# Tuning a nanobody against a cupin domain protein

The target is a cupin type-2 domain-containing protein from Eubacteriales, possibly a single domain of it.

Target sequence: MPTARRKLLCSDKNYMFVLMECKAGTAQPPHSHPHTQVDYLLEGEIDMQVGNEVRRMHAGDIVQVPGNVPHAFCRVYQDTRWLEFFTPAREDILPREEQKEKE

Starting nanobody: QVQLVETGGGLVQAGGSLRLSCAASGRTFGISYMAWFRQAPGTEREFVALIYRDGSTYYADSVKGRFVISRDNDKNMAYLQMNSLKSEDTAIYYCGAQVRRYYLERGEEIFNYYWGQGTQVTVSS

This is the structural model for those sequences.
């Protein structure tokens, strides 16, 4: 049942937008990357870890994650959707031939 | 789809060491990170360590410098070397894995999360 989806919406060398969708009960361990990240919550309710702080987020809330700061959606209270913005673009999450799987 | 089986748990004296192993089987193509979590009685499950396919690692502060995670990508194995064990390390240790699949027709990436049944680690003083 724990499932998350990531859809690439648009990308340029200077920025990237993705849509994230998570089922309630999903959690992810912290990770970091050099890219600046801004998350805008569209629907749902989550706890978002940024560094050593945890913030409860609802629809309309926004959070900035500075580069190289550990972060995670550490608790998903209901099915949640949010927009993630990155600058510069995250080339590490673009699909590669070896990682592709057709369903 | 993916089955995870932990081994290596047991009883150990404080200051001792244990090495946990996790074997992933089934439809293992696309495993991204493998990780260890633990849960002591009366507490919530807590993150311990993770390792990505490229070898990069993250550790909880409570285990940094004492635990070392590693993996063998060819065998779909993850290992947790636990050194300088303390009584507060007593818990059931769970192996976890994230499987990533990209669907070209939809332009979407799906993340599925799998757990093992856990292995008990008990540190006696």
């Amino acid at each position: 049942m724990p499932t998350a989806r990531r859809k690439l919406l648009c990308s340029d060398k200077n920025y990237m937008f993705v849509l994230m969708e998570c089922k309630a009960g999903t959690a992810q361990p912290p990770h970091s990357h050099p890219h600046t990240q801004v998350d805008y919550l569209l629907e749902g309710e989550i706890d978002m870890q940024v560094g050593n702080e945890v913030r409860r987020m609802h629809a309309g809330d926004i959070v900035q994650v500075p580069g190289n700061v550990p972060h995670a959606f550490c608790r998903v209270y209901q099915d949640t959707r949010w927009l993630e913005f990155f600058t510069p673009a995250r080339e590490d999450i673009l699909p590669r031939e070896e990682q592709k799987e057709k369903e | 789809q993916v089955q995870l089986v932990e081994t290596g748990g047991g009883l150990v004296q404080a200051g001792g060491s244990l090495r946990l192993s996790c074997a992933a089987s089934g439809r293992t193509f696309g495993i991204s990170y493998m990780a260890w979590f633990r849960q002591a009685p009366g507490t919530e499950r807590e993150f311990v360590a993770l390792i990505y396919r490229d070898g990069s690692t993250y550790y909880a502060d409570s285990v940094k410098g004492r635990f070392v995670i590693s993996r063998d990508n060819d065998k779909n194995m993850a290992y947790l070397q636990m050194n300088s064990l303390k009584s507060e390390d007593t818990a059931i240790y769970y192996c976890g894995a994230q499987v990533r699949r990209y669907y070209l027709e939809r332009g979407e990436e799906i993340f599925n999360y799998y757990w093992g049944q856990g292995t008990q680690v008990t540190v006696s003083s």

The nanobody's CDR3 runs along the target's basic N-terminal strand, from Ala4 to Lys7, and reaches its C-terminal tail. CDR1, CDR2 and the framework meet a target loop spanning Pro29 to Ser32.

The structures and the effect of every mutation are inferred by computation, not measured. Each variant is built on the reference, the best design so far, and compared with it. Numbering is sequential along each chain, and residues belong to the nanobody unless assigned to the target.

## CDR3 and the interface rim

The first variant has tyrosine in place of Leu104, which has no stable contact, and phenylalanine in place of Gly107, which grazes target Arg6, Lys7 and Leu8. It scores far below the reference and is dropped. No reliable pose emerges, though a bulky ring at 107 may crowd the strand.

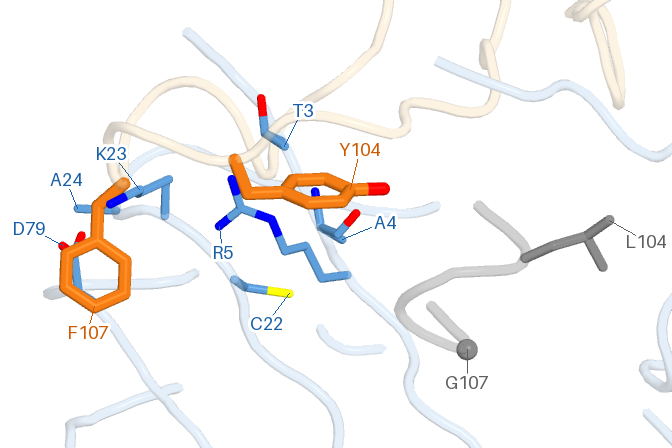
Tyr104 and Phe107 laid onto the reference pose near target Thr3, Ala4 and Arg5, with old side chains gray, new ones orange and target residues blue. Each close-up shows one of several predicted models, with close polar atoms joined by dashes; only those that persist from model to model count as bonds in the text.

Next come arginine in place of Phe29 in CDR1 and glutamine in place of Arg106 in CDR3. The originals only brush target Glu98 and Lys7, respectively. Predicted binding is essentially unchanged, and the reference stays. Arg29 skims target Glu103 and Gln106 finds no lasting partner, so little seems gained or lost.

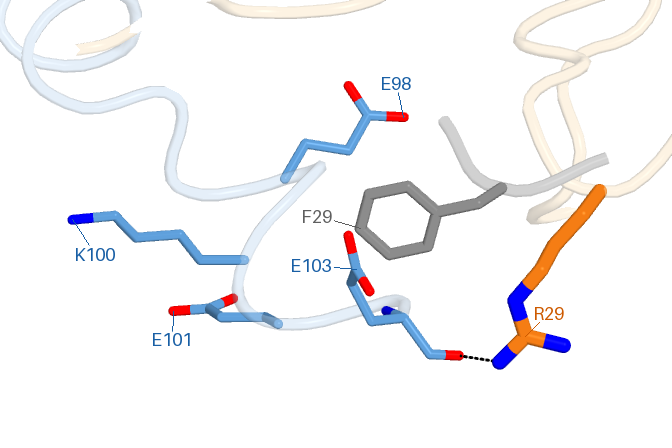
Arginine in place of Phe29, with target Glu98, Lys100, Glu101 and Glu103.

Serine in place of Tyr52, a CDR2 residue lightly touching target His31, is paired with valine in place of the unengaged Leu104. The variant scores level with the reference and is not kept. Neither new residue holds the target, although framework Phe37 now meets target Pro29. Both old side chains appear dispensable.

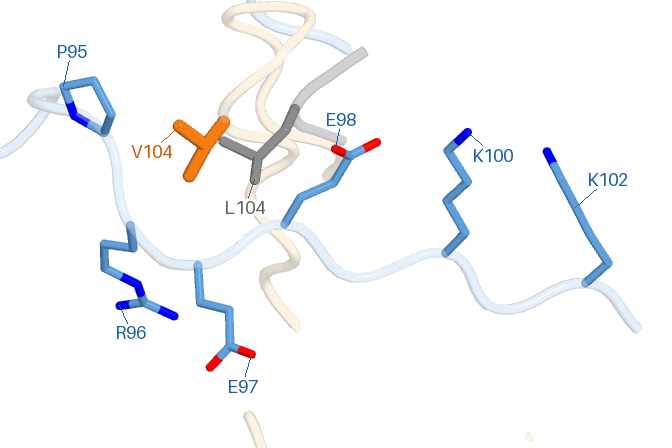
Valine in place of Leu104, with target tail residues including Pro95, Arg96 and Lys100.

## Aromatic contacts with the target's loops

Leucine in place of Tyr52, beside target His31, accompanies histidine in place of Tyr113, which rests on target Pro2 and Thr26. The pair is predicted to diminish binding and is discarded. The pose is uncertain. Since position 52 tolerates serine, lost packing at 113 is the likelier cause.

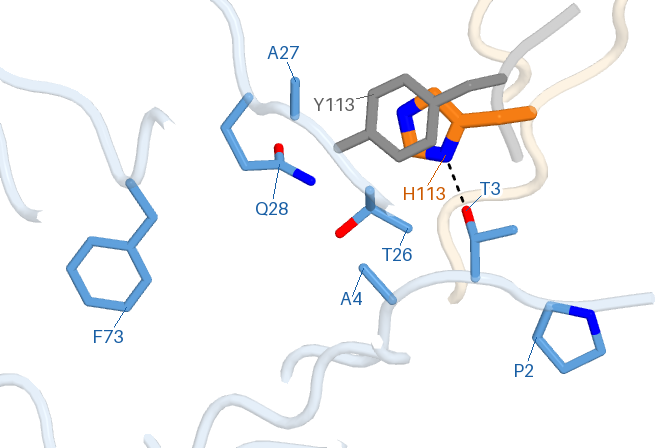
Histidine in place of Tyr113, with target Pro2, Thr3 and Thr26.

Another variant puts aspartate in place of both Glu108, which lies against target Lys7, and Tyr113, on target Pro2 and Thr26. It scores below the reference, which stands. Shorter side chains may give up packing at either site, but without a dependable pose this is conjecture.

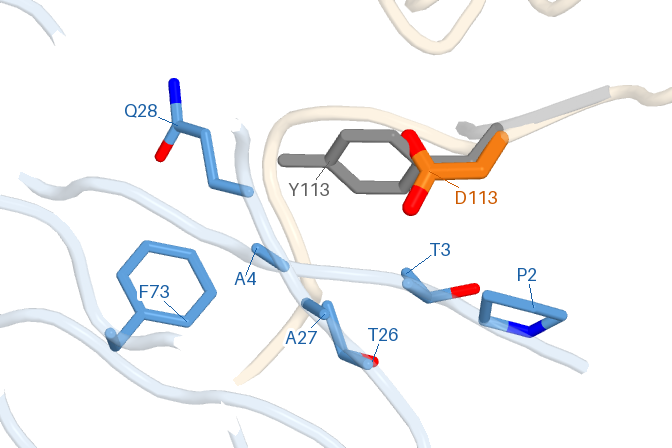
Aspartate in place of Tyr113, laid onto the reference pose near target Pro2, Thr3 and Thr26.

In CDR2, Tyr58 leans on target His31 and hydrogen-bonds to target Ser32, while in CDR3, Arg101 forms a salt bridge with target Glu101. With phenylalanine in place of Tyr58 and tryptophan in place of Arg101, predicted binding diminishes, and neither is kept. The complex cannot be modelled confidently; removing the hydroxyl, the charge or both could be responsible.

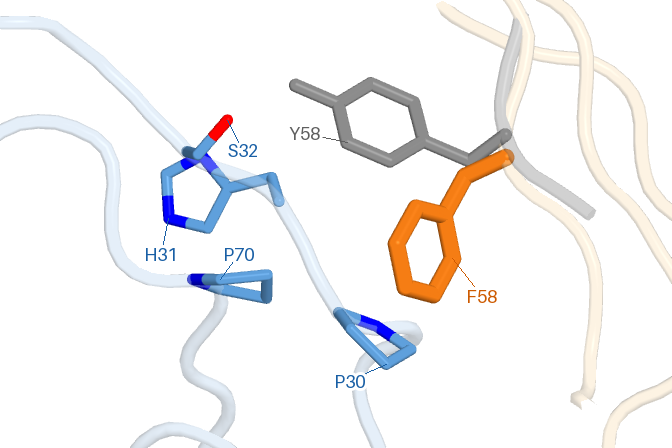
Phenylalanine in place of Tyr58, with target Pro30, His31 and Ser32.

## Along the N-terminal strand

Three mutations arrive together: serine in place of Phe29, aspartate in place of Gly107 and glutamate in place of Ile110. Phe29 grazes target Glu98, Gly107 skims the strand, and Ile110 sits against target Arg5. The variant scores above the reference and replaces it.

Asp107 forms a backbone hydrogen bond with target Leu8, Glu110 makes a salt bridge with target Arg5, and Ser29 has no stable partner. Better strand pairing and charge matching plausibly outweigh the loss of the Arg101 salt bridge and a Tyr58 hydrogen bond, though no mutation is tested alone.

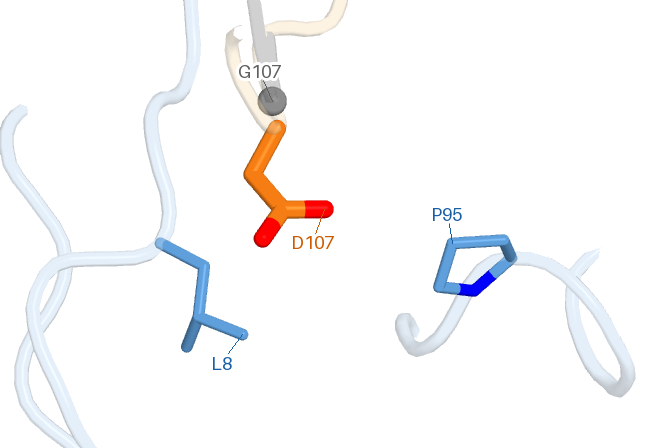
Aspartate in place of Gly107, with target Leu8 and Pro95.

Glu108 now touches target Arg5 and Lys7 but lies near the like-charged target Glu21. Phe111 pairs its backbone with target Ala4 and covers target Ala4 to Arg6. Glutamine in place of Glu108, with tyrosine in place of Phe111, is predicted to diminish binding, so the reference holds. No trustworthy pose results. The acid may help more than it repels, or the added hydroxyl may fit poorly.

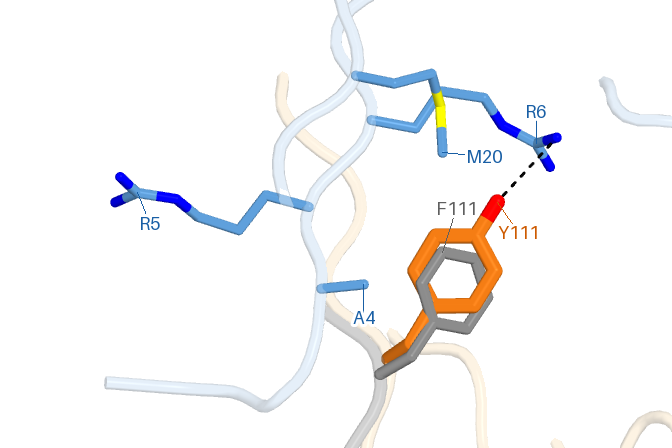
Tyrosine in place of Phe111, with target Ala4, Arg5, Arg6 and Met20.

Isoleucine in place of Ser56, which has no regular contact, comes with aspartate in place of Glu109, which holds target Arg6 by a backbone hydrogen bond and a salt bridge. This variant is predicted to boost binding and becomes the reference.

Asp109 keeps both interactions and also packs against that arginine, while Ile56 stays unengaged. The pose shifts, bringing Ser29 onto target Glu98 and Tyr58 onto target His31. The shorter acid may seat the strand more snugly, but Ile56 could contribute indirectly.

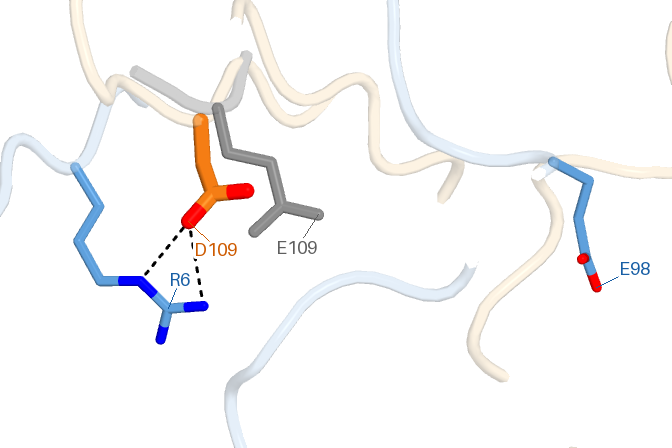
Aspartate in place of Glu109, with target Arg6 and Glu98.

Glutamine then goes in place of both Asp109, the partner of target Arg6, and Tyr114, which rests on target Met1. The result scores far below the reference and is rejected. Its pose is unresolved, but a neutral amide cannot form the salt bridge, a likely part of the cost.

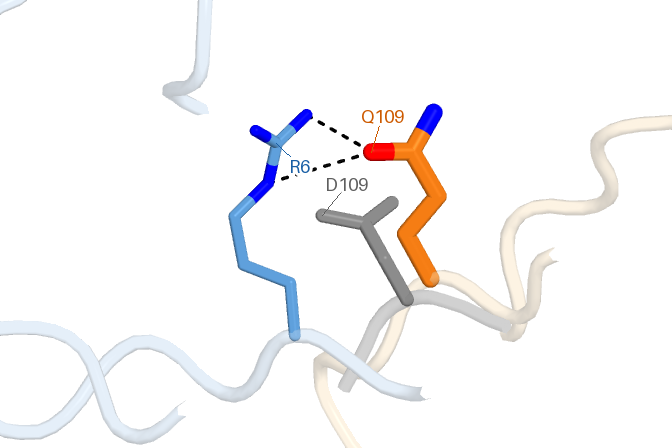
Glutamine in place of Asp109, with target Arg6.

The next variant has tyrosine in place of Arg100, glycine in place of Asp107 and phenylalanine in place of Tyr114. Arg100, though near the positive target Arg6, bonds to the backbone of target Ile93 and lies against target Pro95 and Gln99. Asp107 pairs with target Leu8, and Tyr114 touches target Met1. Scoring below the reference, the variant is set aside.

Phe114 retains its contact, but Tyr100 and Gly107 only graze the target. Loosening of both tail and strand probably explains the decline.

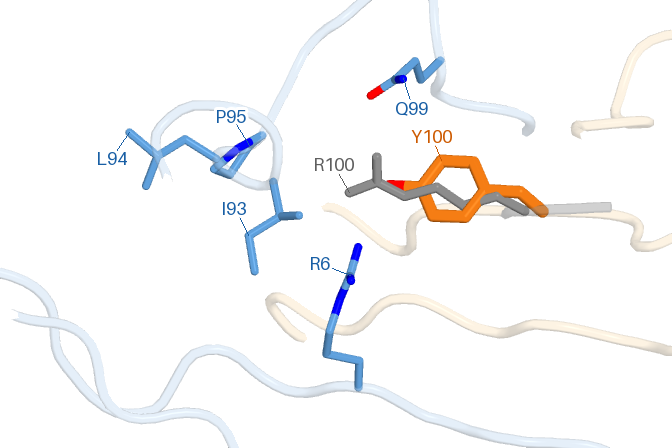
Tyrosine in place of Arg100, with target Arg6, Ile93, Pro95 and Gln99.

Asn112 touches target Met1 and hydrogen-bonds to target Thr3, while Tyr113 still covers target Pro2 and Thr26. Glutamate in place of Asn112, with aspartate in place of Tyr113, is predicted to boost binding, and both carry forward.

Each new residue makes a hydrogen bond involving backbone with target Thr3, which may secure the end of the paired strand. Asp113 also appears in an earlier, lower-scoring variant, so its companion mutation or the surrounding sequence seems to matter.

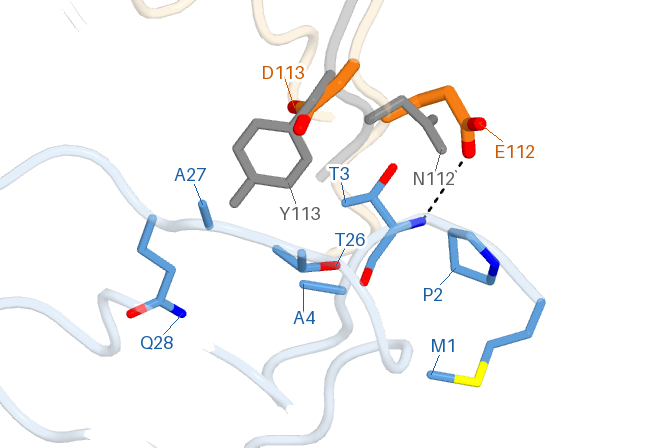
Glutamate in place of Asn112 and aspartate in place of Tyr113, with target Met1, Pro2, Thr3 and Thr26.

## Between the strand and the C-terminal tail

Leucine in place of Ile31, which brushes target Arg96 and Gln99, joins tryptophan in place of Phe111, which sits on target Ala4 and Arg6. The variant scores far below the reference and is dropped.

Trp111 keeps its backbone bonds and also reaches target Met20 and Gln28. However, Leu31 disengages, Ser29 loses target Arg96 and Glu98, and Arg100 loses its bond to target Ile93. The extra packing apparently cannot offset a looser tail.

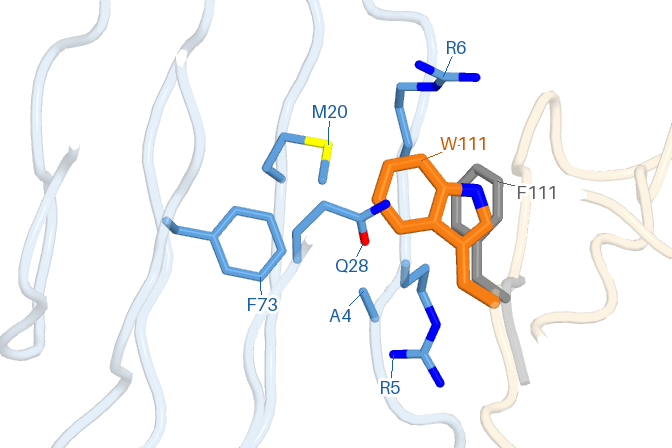
Tryptophan in place of Phe111, with target Ala4, Arg6, Met20 and Gln28.

Tyr102 lies against target Pro95 and Lys100 and pairs its backbone with target Gln99 and Glu101. Tyr103 covers target Glu101 and Glu103. Asparagine in place of Tyr102, histidine in place of Tyr103 and methionine in place of the strand-bound Phe111 are together predicted to diminish binding sharply. None is retained.

The pose shifts, and although Met111 preserves the strand pairing, Asn102 and His103 hold nothing steadily. The tyrosine rings probably give the tail a surface to rest on.

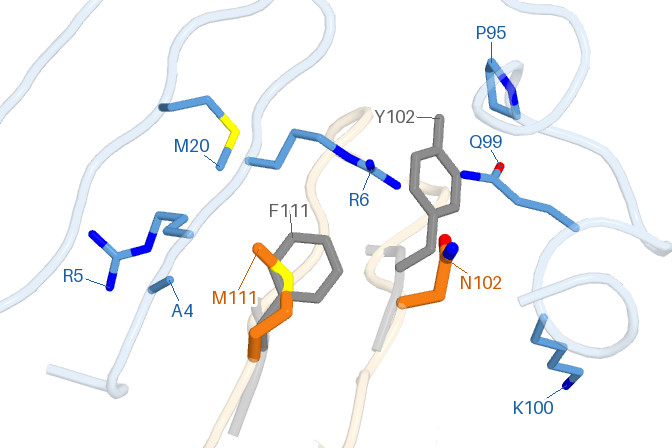
Methionine in place of Phe111 and asparagine in place of Tyr102, with target Ala4, Arg5, Pro95 and Lys100.

Tyrosine in place of Ile31, at the tail's edge, is combined with tryptophan in place of Arg106, which now makes a salt bridge with target Glu103 and a backbone hydrogen bond to target Lys7. This scores far below the reference, which remains.

Trp106 keeps only the backbone bond, Tyr31 finds no partner, and Ser29 again loses the tail. Either the missing charge or a disturbed CDR1 could account for this.

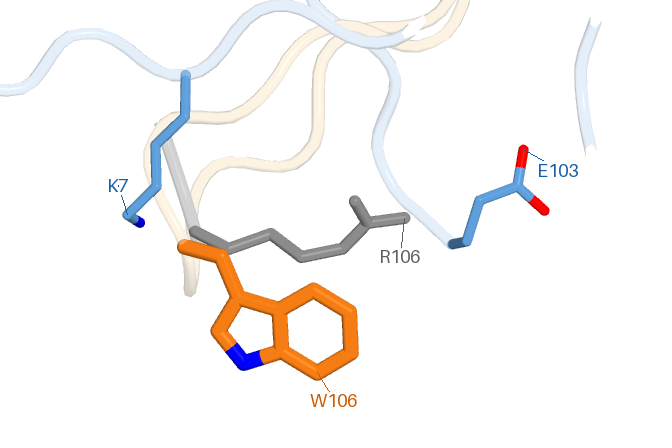
Tryptophan in place of Arg106, with target Lys7 and Glu103.

## CDR2 and the proline loop

Asparagine in place of Tyr58, which contacts target His31 and Ser32, comes with glutamate in place of Leu104, whose backbone now pairs with target Glu101. The variant scores above the reference and succeeds it.

Asn58 hydrogen-bonds to the backbone of target Pro30, Glu104 only skims target Glu101, and the nanobody's Ser32 gains a bond to target Gln99. These traded contacts do not clearly explain the improvement.

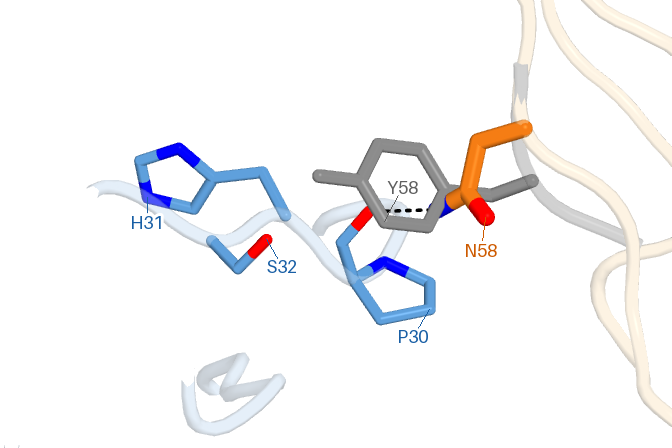
Asparagine in place of Tyr58, with target Pro30, His31 and Ser32.

## The whole interface

This last variant is the best overall, scoring far above the start with a confidently predicted interface. It carries Ser29, Ile56, Asn58, Glu104, Asp107, Asp109, Glu110, Glu112 and Asp113.

Final nanobody: QVQLVETGGGLVQAGGSLRLSCAASGRTSGISYMAWFRQAPGTEREFVALIYRDGITNYADSVKGRFVISRDNDKNMAYLQMNSLKSEDTAIYYCGAQVRRYYEERDEDEFEDYWGQGTQVTVSS

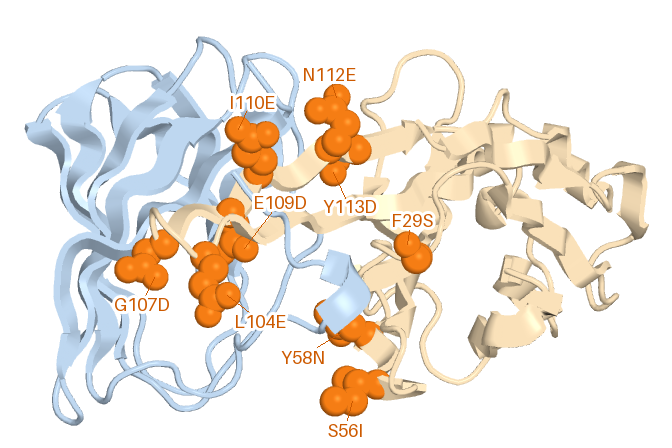
The final complex, with the target pale blue, the nanobody pale orange and side chains that differ from the start as orange spheres.

The predictions favor an acidic CDR3 whose backbone pairs with the target strand from Thr3 to Leu8. Asp107 holds one end and Glu112 and Asp113 the other. Between them, Glu108 and Glu110 meet target Arg5, Asp109 meets target Arg6, and Phe111 supplies hydrophobic packing.

At the tail, they favor aromatic rings at 102 and 103, arginines at 100 and 106, and a CDR1 with Ser29 and Ile31. Around target Pro29 and Pro30, Tyr33, Phe37, Phe47 and Leu50 form a hydrophobic cradle, never varied here, with a hydrogen-bonding side chain at 58 alongside.

The predictions disfavor a bulky ring at 107, neutral amides at 108 or 109, replacements for Ile31 or Phe111, and extra packing gained at the tail's expense. Because every variant combines mutations, these single-position preferences remain inferences.